The target is the F5/8 type C domain of hemocytin from Bombyx mori.

Target sequence: CTEPLGLIGELPLENIQVSSNSEEKDYLSINGNRGWKPLYNTPGWVMFDFTGPRNITGILTKGGNDGWVTSYKVLYTSDFETFNPVIDKDGKEKIFPANFDGIVSVTNEFHPPIRARYLKVLPQKWNKNIELRIEPIGC

Starting antibody Fv, with heavy and light chains each numbered sequentially: VH: QVQLVQSGAEVKKPGASVKVSCKAFGYTFTDSVIHWVRQAPGQGLEWVGWIVPKKGNTRYAQKFQGRVTMTRDTSISTAYMELSRLRSDDTAVYYCARIDWDSPSFFGSWGQGTMVTVSS VL: DIQMTQSPSSVSASVGDRVTIACQASQYIDKYVNWYQQRPGKAPQLLIYKASTLESGVPSRFSGSGSGTDFTLTINSLQPEDFATYYCQQGFNELLTFGGGTKLEIK

Structure prediction before any mutation:
Amino acid sequence: CTEPLGLIGELPLENIQVSSNSEEKDYLSINGNRGWKPLYNTPGWVMFDFTGPRNITGILTKGGNDGWVTSYKVLYTSDFETFNPVIDKDGKEKIFPANFDGIVSVTNEFHPPIRARYLKVLPQKWNKNIELRIEPIGC
Amino acid sequence: QVQLVQSGAEVKKPGASVKVSCKAFGYTFTDSVIHWVRQAPGQGLEWVGWIVPKKGNTRYAQKFQGRVTMTRDTSISTAYMELSRLRSDDTAVYYCARIDWDSPSFFGSWGQGTMVTVSS
Amino acid sequence: DIQMTQSPSSVSASVGDRVTIACQASQYIDKYVNWYQQRPGKAPQLLIYKASTLESGVPSRFSGSGSGTDFTLTINSLQPEDFATYYCQQGFNELLTFGGGTKLEIK
């Protein structure tokens, strides 16, 4: 259960929403040479609509030339009414460590995997600017 | 000290156009998004749109699509909003504002407002 | 678009009272709500950003709370200078929206 679910997995662009700068959301592709940058660092977010529930096992991220995300939180839902945070072992909202530079990928895994239609990723901290390439992983 | 200074009041006839200016001081003009917000007499705040001065790209509220054009001149740190085919219900105070979530010192910087009166 | 429903539309209160104003978003917006004060004849002024952080120079009698969809502005020990109209505003996406406003009148 490690298939790409995002742009590499051929999810259509219209199934991805971003907080701002939607004209450049194709830069979210992990295979590109730069990342998507919102108009504002706060807020910044990306949401994936998988059209039906998927088993989501992880997220792969990269930064870019003008910045990178250093931590993010994750919300998920299937009804688009109640968004559930991914929680840590202590029952607290989990903050995932992300990238340390603009080049090297970082993968975070979900234990246990989550099952949802919608996955929302919300950067919490960044170096210089939010710049993000991202691919959800699952089946 | 961030400051946004707007052009003076305008009186227009229906069908005309108005262009309001907003000159920025005290920060790097190309680093922040400029928003335009209007307020009809006795009414609430209504977002008109934004412009990104660095690239010149814009987004407008659906209500104003086709009638509003936002531009800027980065050499004089000035943003512009032009509203065409004016109607009496366009009578309002028009504000420019800089809203930046990344730095508290730039939050809530509003121009003084420009009264635009559309009368027959 | 994200709708912001603000209540009440007006409130009358006395100096020293505690006043609470509510704002509800039509969808999840995390904590990206600003609150503005507008005195008659003046431009709006930012009071609170990111739901709960006071802007510099704002008296501590103002506080904000909430996340997700439900947000509250509270004024403790109302003062005469607090007579104004208050607006919430979402900044979660690039299409900003304001609440309808709450006019605070001093009895």

All structures and binding effects described here come from computation, and none has been measured.

The first mutant is heavy Asn57Ser/Trp101Tyr, in CDR-H2 and CDR-H3, where neither original residue keeps a steady contact with the target. It probably binds worse than the starting design, according to the prediction. Heavy Ser57 only grazes target Glu23, and heavy Tyr101 only grazes target Tyr40, which does not explain the result. The starting design remains the incumbent, the best so far.

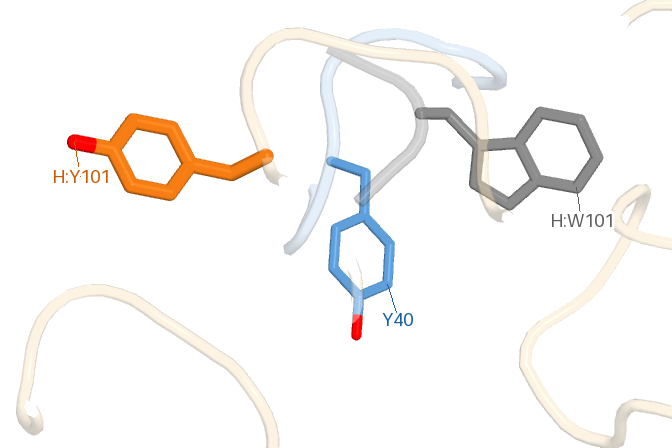
Heavy Trp101Tyr beside target Tyr40, with the old side chain in gray, the new one in orange and the target in blue. Only one of the repeated predictions is pictured each time, with dashes for its possible hydrogen bonds; only those that persist from model to model count as bonds in the text.

Heavy Ser105Tyr replaces another CDR-H3 residue with no lasting contact. As a result, predicted affinity is neither gained nor lost. The tyrosine hydrogen-bonds to target Ser20 and rests against Tyr40 and Pro43, but the salt bridge from heavy Lys55 to target Glu24 disappears. These changes may offset each other.

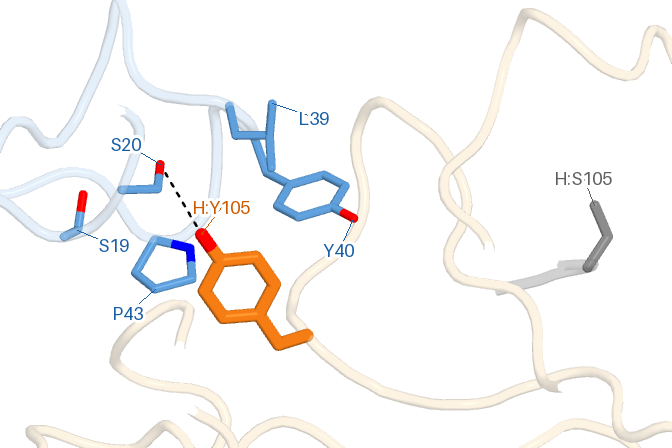
Heavy Ser105Tyr with target Ser20, Tyr40 and Pro43.

Light Glu94Asp shortens a CDR-L3 residue that lies against target Ser20 and hydrogen-bonds to the backbones of Ser19 and Asn21. Modelled engagement of the target is essentially unchanged. Aspartate preserves these contacts and also touches target Leu39, suggesting that either acidic side chain fits. The incumbent keeps its glutamate.

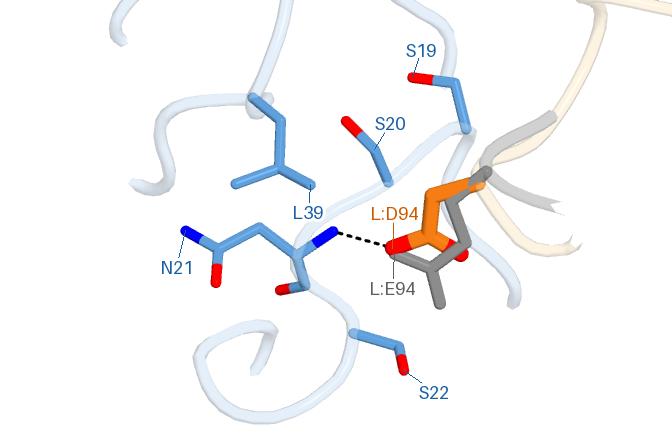
Light Glu94Asp with target Ser19, Ser20, Asn21 and Leu39.

Heavy Trp101Ser exchanges the bulky CDR-H3 tryptophan, which has no steady partner on the target, for a small polar residue. The computed verdict is a gain. Serine merely brushes target Leu39, Tyr40 and Asn41, so the benefit may come from removing a ring that is awkward to accommodate beside this target loop. This mutant becomes the incumbent.

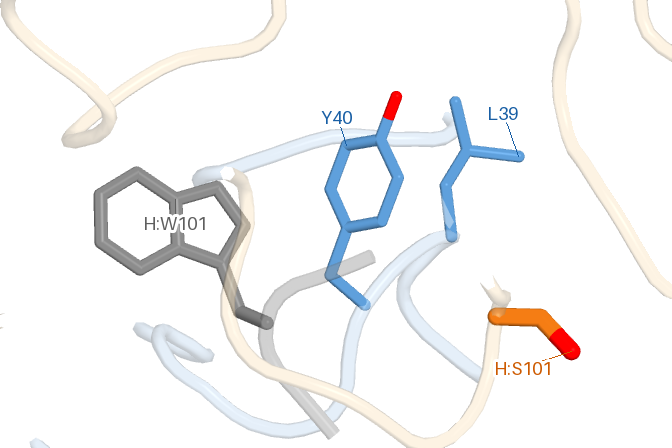
Heavy Trp101Ser near target Leu39 and Tyr40.

Light Tyr32Asn/Gly91Val changes a CDR-L1 tyrosine that covers target Thr42 and Pro43, and a CDR-L3 glycine that skims the same proline. The resulting antibody is predicted to bind far more loosely than the incumbent. It cannot be placed reliably on the target, so its contacts are unknown. Losing the ring, crowding the glycine's site, or both could be responsible.

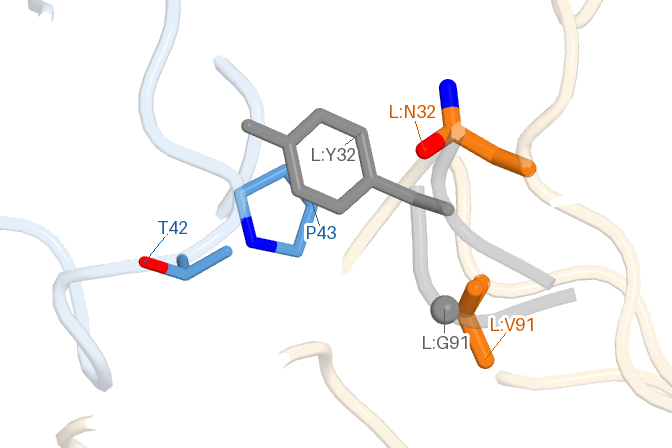
Light Tyr32Asn/Gly91Val with target Thr42 and Pro43.

Heavy Ser101Leu/Ser105Tyr enlarges two CDR-H3 serines. The first brushes target Leu39 through Asn41, while the second now leans on target Tyr40 and shares a backbone hydrogen bond with Thr42. The mutant is expected to bind worse. Both new side chains meet target Tyr40, but that backbone bond is lost, along with the heavy Lys55 salt bridge and the contact of heavy Pro104 with target Thr42. The pair may shift the loop, though neither can be blamed individually.

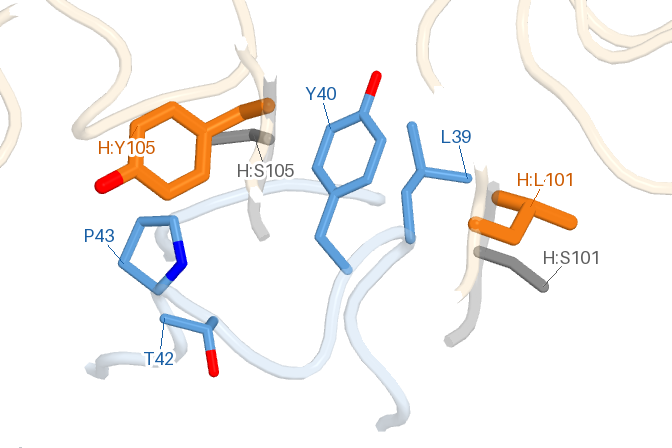
Heavy Ser101Leu/Ser105Tyr with target Leu39, Tyr40, Thr42 and Pro43.

Heavy Pro104Ser replaces the CDR-H3 proline that sits against target Thr42. With this substitution, computed affinity is lost. Serine hardly reaches the threonine, and heavy Val33 and His35 both lose their hold on target Tyr40. Proline restricts the backbone, so it plausibly maintains a loop shape that supports neighboring contacts too.

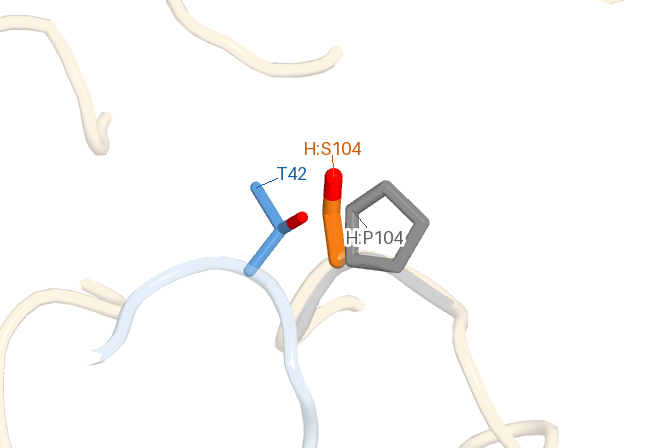
Heavy Pro104Ser beside target Thr42.

Heavy Lys55His alters the CDR-H2 lysine that forms a salt bridge with target Glu24. Predicted engagement wanes. Histidine, shorter and mostly uncharged at neutral pH, finds no steady partner. The salt bridge from light Asp30 to target Lys73 also goes, as does some CDR-L1 packing, so the cost may reflect a wider shift in how the antibody sits.

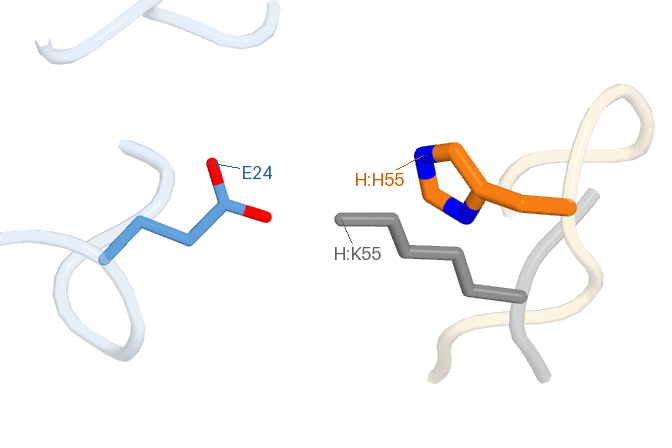
Heavy Lys55His with target Glu24.

Heavy Val33Met/Ser103Tyr changes a CDR-H1 valine that packs against target Tyr40 and a CDR-H3 serine at the fringe of target Tyr40 and Thr42. The predicted verdict is neutral. Methionine extends to target Leu39, while the new tyrosine stays peripheral. Heavy Ser105 trades its backbone bond with target Thr42 for a hydrogen bond to Tyr40. Gains and losses apparently balance, and neither substitution is kept.

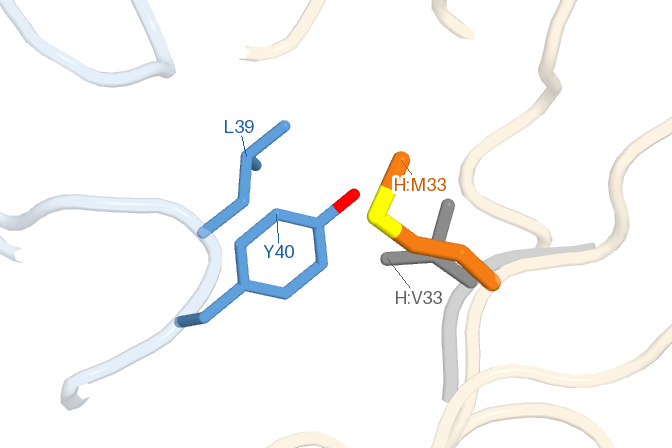
Heavy Val33Met beside target Leu39 and Tyr40.

In heavy Ser105Trp/light Asn93Leu, the outgoing serine contacts target Tyr40 and Thr42, and the outgoing CDR-L3 asparagine lightly touches target Ser19 and Trp45. This mutant is modelled as a much looser binder than the incumbent. No trustworthy bound arrangement emerges. Tryptophan may be too large for its site, but its effect cannot be separated from the leucine's.

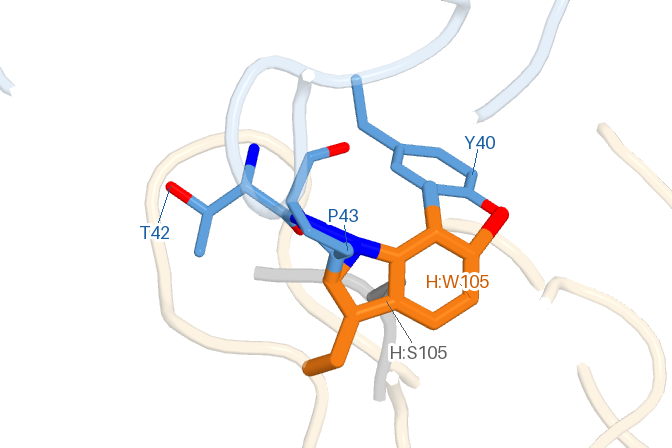
Heavy Ser105Trp with target Tyr40, Thr42 and Pro43.

Heavy Arg59Tyr replaces a CDR-H2 arginine that hydrogen-bonds to target Ser22. The mutant binds worse in the prediction. Tyrosine makes no lasting contact, and the salt bridges to target Glu24 and Lys73 vanish. Heavy Lys55 ends up near target Lys37, and light Lys31 near target Lys73, so repulsion between like charges may add to the cost.

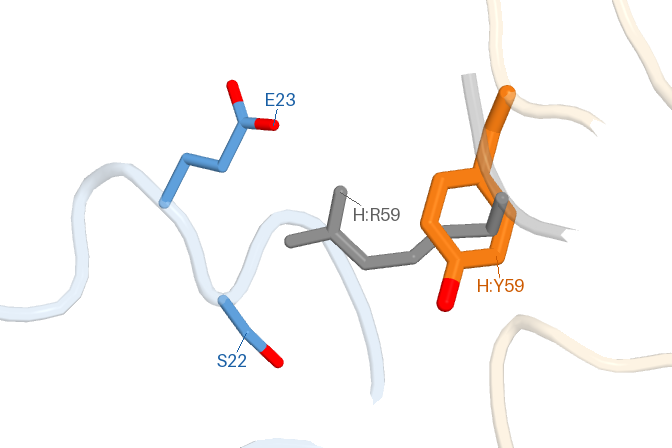
Heavy Arg59Tyr with target Ser22 and Glu23.

Heavy Val52Ile adds one carbon to a CDR-H2 side chain resting on target Leu39. As a result, predicted affinity falls. Isoleucine still meets the leucine, but heavy Lys55 loses its salt bridge, and heavy Pro104 and Ser105 lose their packing against the target. The fit here may be so close that even a conservative enlargement displaces other contacts.

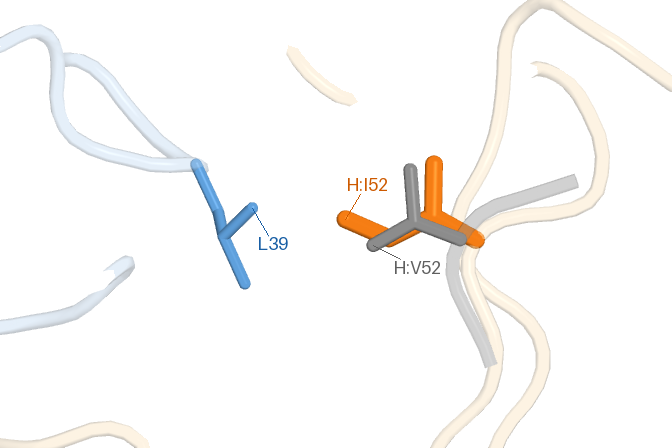
Heavy Val52Ile beside target Leu39.

Heavy Ser105Ile puts a branched hydrophobic residue in place of the serine that leans on target Tyr40 and bonds to the backbone of Thr42. Computed engagement intensifies. Isoleucine retains both interactions and adds packing against target Pro43. It seems to fill the space between the target's tyrosine and proline rings while allowing the backbone bond, which neither tyrosine mutant at this position forms. The new incumbent carries heavy Ser101 and Ile105.

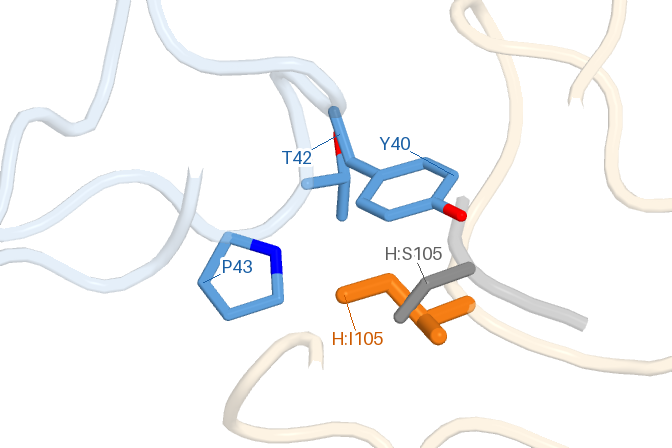
Heavy Ser105Ile with target Tyr40, Thr42 and Pro43.

Heavy Lys55Asn/light Phe92Leu changes the lysine paired with target Glu24 and a CDR-L3 phenylalanine nestled against target Pro43, Trp45 and Leu122. The computed verdict is a loss. Both replacements make only glancing contact, and the hydrogen bond from the backbone of light residue 92 to target Trp45 disappears. The missing charge and the smaller hydrophobic surface are both plausible causes.

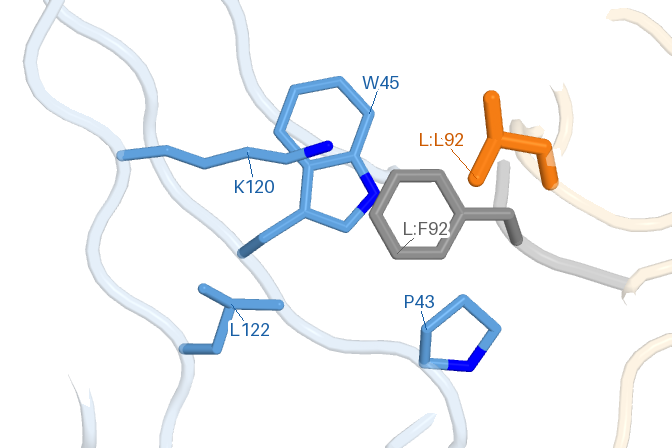
Light Phe92Leu with target Pro43, Trp45, Lys120 and Leu122.

Light Phe92Tyr adds a hydroxyl to that same ring, which lies against target Pro43, Trp45 and Leu122. The result is predicted to be a slightly looser binder than the incumbent. Tyrosine keeps the contacts with target Trp45 and Leu122 and hydrogen-bonds to Lys120, but leaves Pro43. The new bond competes with water and may not quite repay the lost packing in this setting.

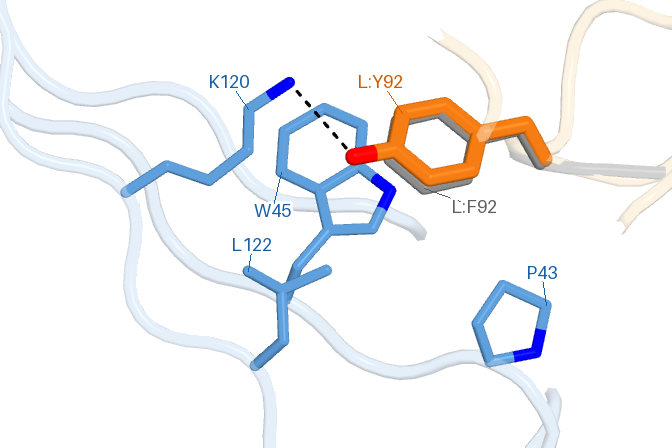
Light Phe92Tyr with target Pro43, Trp45, Lys120 and Leu122.

Heavy Lys55Asn/Ile105Tyr replaces the partner of target Glu24 and the isoleucine that contacts target Tyr40, Thr42 and Pro43. This mutant is expected to bind worse. Asparagine has no steady contact, and tyrosine reaches target Ser20 but forfeits the backbone bond with Thr42. Heavy His35, Val52 and Arg59 also lose contacts, suggesting a repositioning that either substitution could cause.

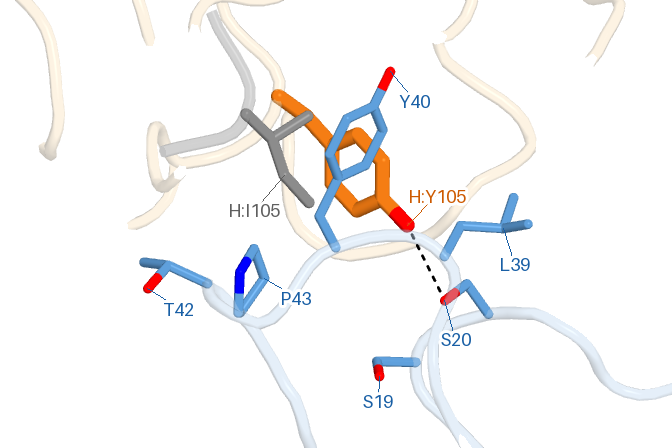
Heavy Ile105Tyr with target Ser20, Tyr40, Thr42 and Pro43.

Heavy Asp100Phe/light Glu94Gln exchanges two acidic residues: a CDR-H3 aspartate that skims target Tyr40, and the glutamate that runs along target Ser19, Ser20 and Asn21. With this pair, a great deal of predicted affinity is lost. The complex is too uncertain for its contacts to offer an explanation. Either acid might help to organize its loop.

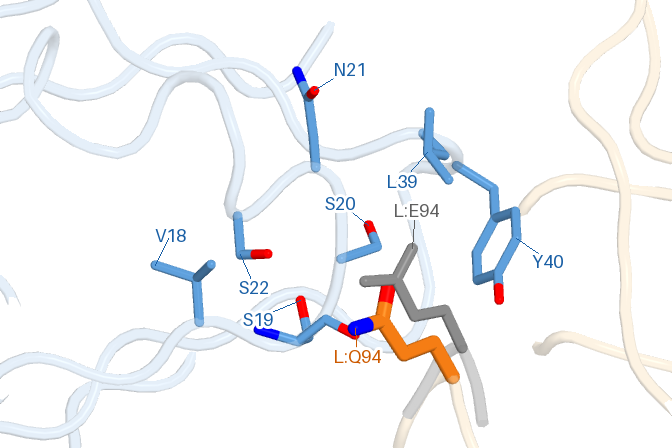
Light Glu94Gln with target Ser19, Ser20, Asn21 and Ser22.

Heavy Ser101Leu/light Phe92Tyr changes the serine that brushes target Leu39 through Asn41 and the phenylalanine on target Pro43, Trp45 and Leu122. Modelled engagement strengthens. Leucine packs against target Leu39 and Tyr40, while tyrosine holds target Trp45 and hydrogen-bonds to Lys120. Since light Phe92Tyr alone is slightly unfavorable on the same incumbent, the gain likely depends on the leucine, by itself or in cooperation with the tyrosine. Both substitutions enter the incumbent, although each appears earlier in a rejected mutant.

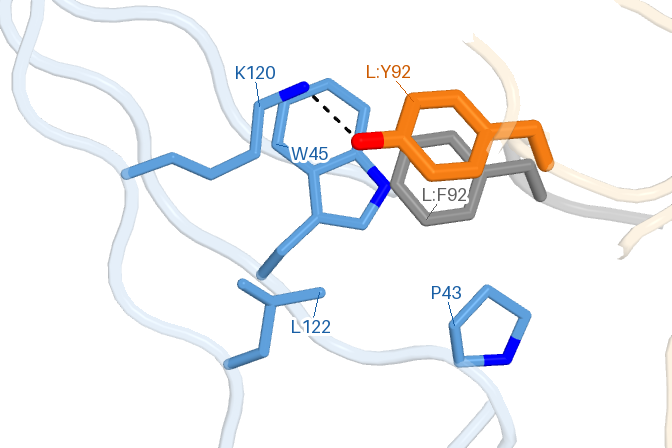
Light Phe92Tyr beside target Pro43, Trp45, Lys120 and Leu122.

Light Tyr32Met swaps the CDR-L1 ring covering target Thr42 and Pro43 for a flexible hydrophobic chain. The predicted verdict is a large loss. Methionine retains only the proline contact, while heavy Leu101 comes off target Tyr40 and heavy Arg59 releases target Ser22. A broad, rigid ring may be needed to seat the interface, which also fits the earlier mutant with asparagine here.

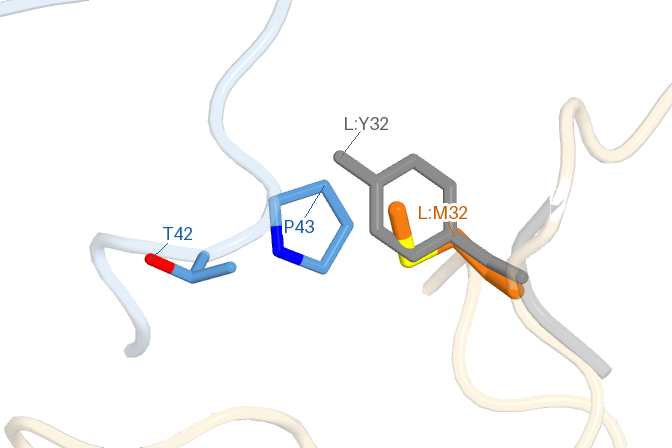
Light Tyr32Met with target Thr42 and Pro43.

The best design overall is therefore heavy Trp101Leu/Ser105Ile with light Phe92Tyr. It is predicted to bind far better than the starting antibody, with moderate confidence in its modelled interface.

Final sequences: VH: QVQLVQSGAEVKKPGASVKVSCKAFGYTFTDSVIHWVRQAPGQGLEWVGWIVPKKGNTRYAQKFQGRVTMTRDTSISTAYMELSRLRSDDTAVYYCARIDLDSPIFFGSWGQGTMVTVSS VL: DIQMTQSPSSVSASVGDRVTIACQASQYIDKYVNWYQQRPGKAPQLLIYKASTLESGVPSRFSGSGSGTDFTLTINSLQPEDFATYYCQQGYNELLTFGGGTKLEIK

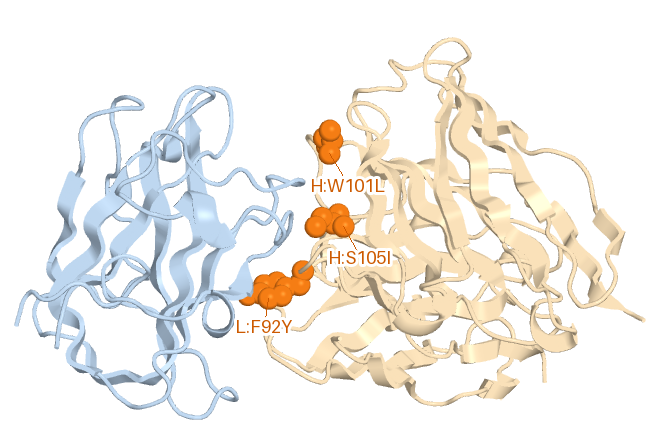
The final complex, with the target in pale blue, the antibody in pale orange and side chains that differ from the start as orange spheres.

The predictions favor a binder that surrounds the target loop from Leu39 to Pro43 with closely fitting hydrophobic groups. In CDR-H3, this means medium-sized aliphatic side chains, leucine at heavy 101 and isoleucine at heavy 105, with proline retained at heavy 104. Heavy Val33, Trp50 and Val52 meet target Leu39, heavy His35 hydrogen-bonds to target Tyr40, and the ring of light Tyr32 covers target Thr42 and Pro43.

Around that core, they favor an aromatic residue at light 92 against target Trp45, glutamate or aspartate at light 94 along target Ser19 to Asn21, and arginine at heavy 59 for target Ser22. Light Tyr28 against target Leu75 and Phe83, and light Asp30 paired with target Lys73, extend the interface, though neither is tested by substitution. Lysine appears preferable at heavy 55, even though its salt bridge is not among the final contacts.

The predictions argue against removing the rings at light 32 and 92, replacing heavy Pro104 with serine, or enlarging heavy Val52. Aromatic residues introduced at heavy 101 or 105 bring no computed gain in any mutant tried. Added bulk appears to help against this target when it fills space and leaves the surrounding contacts largely in place.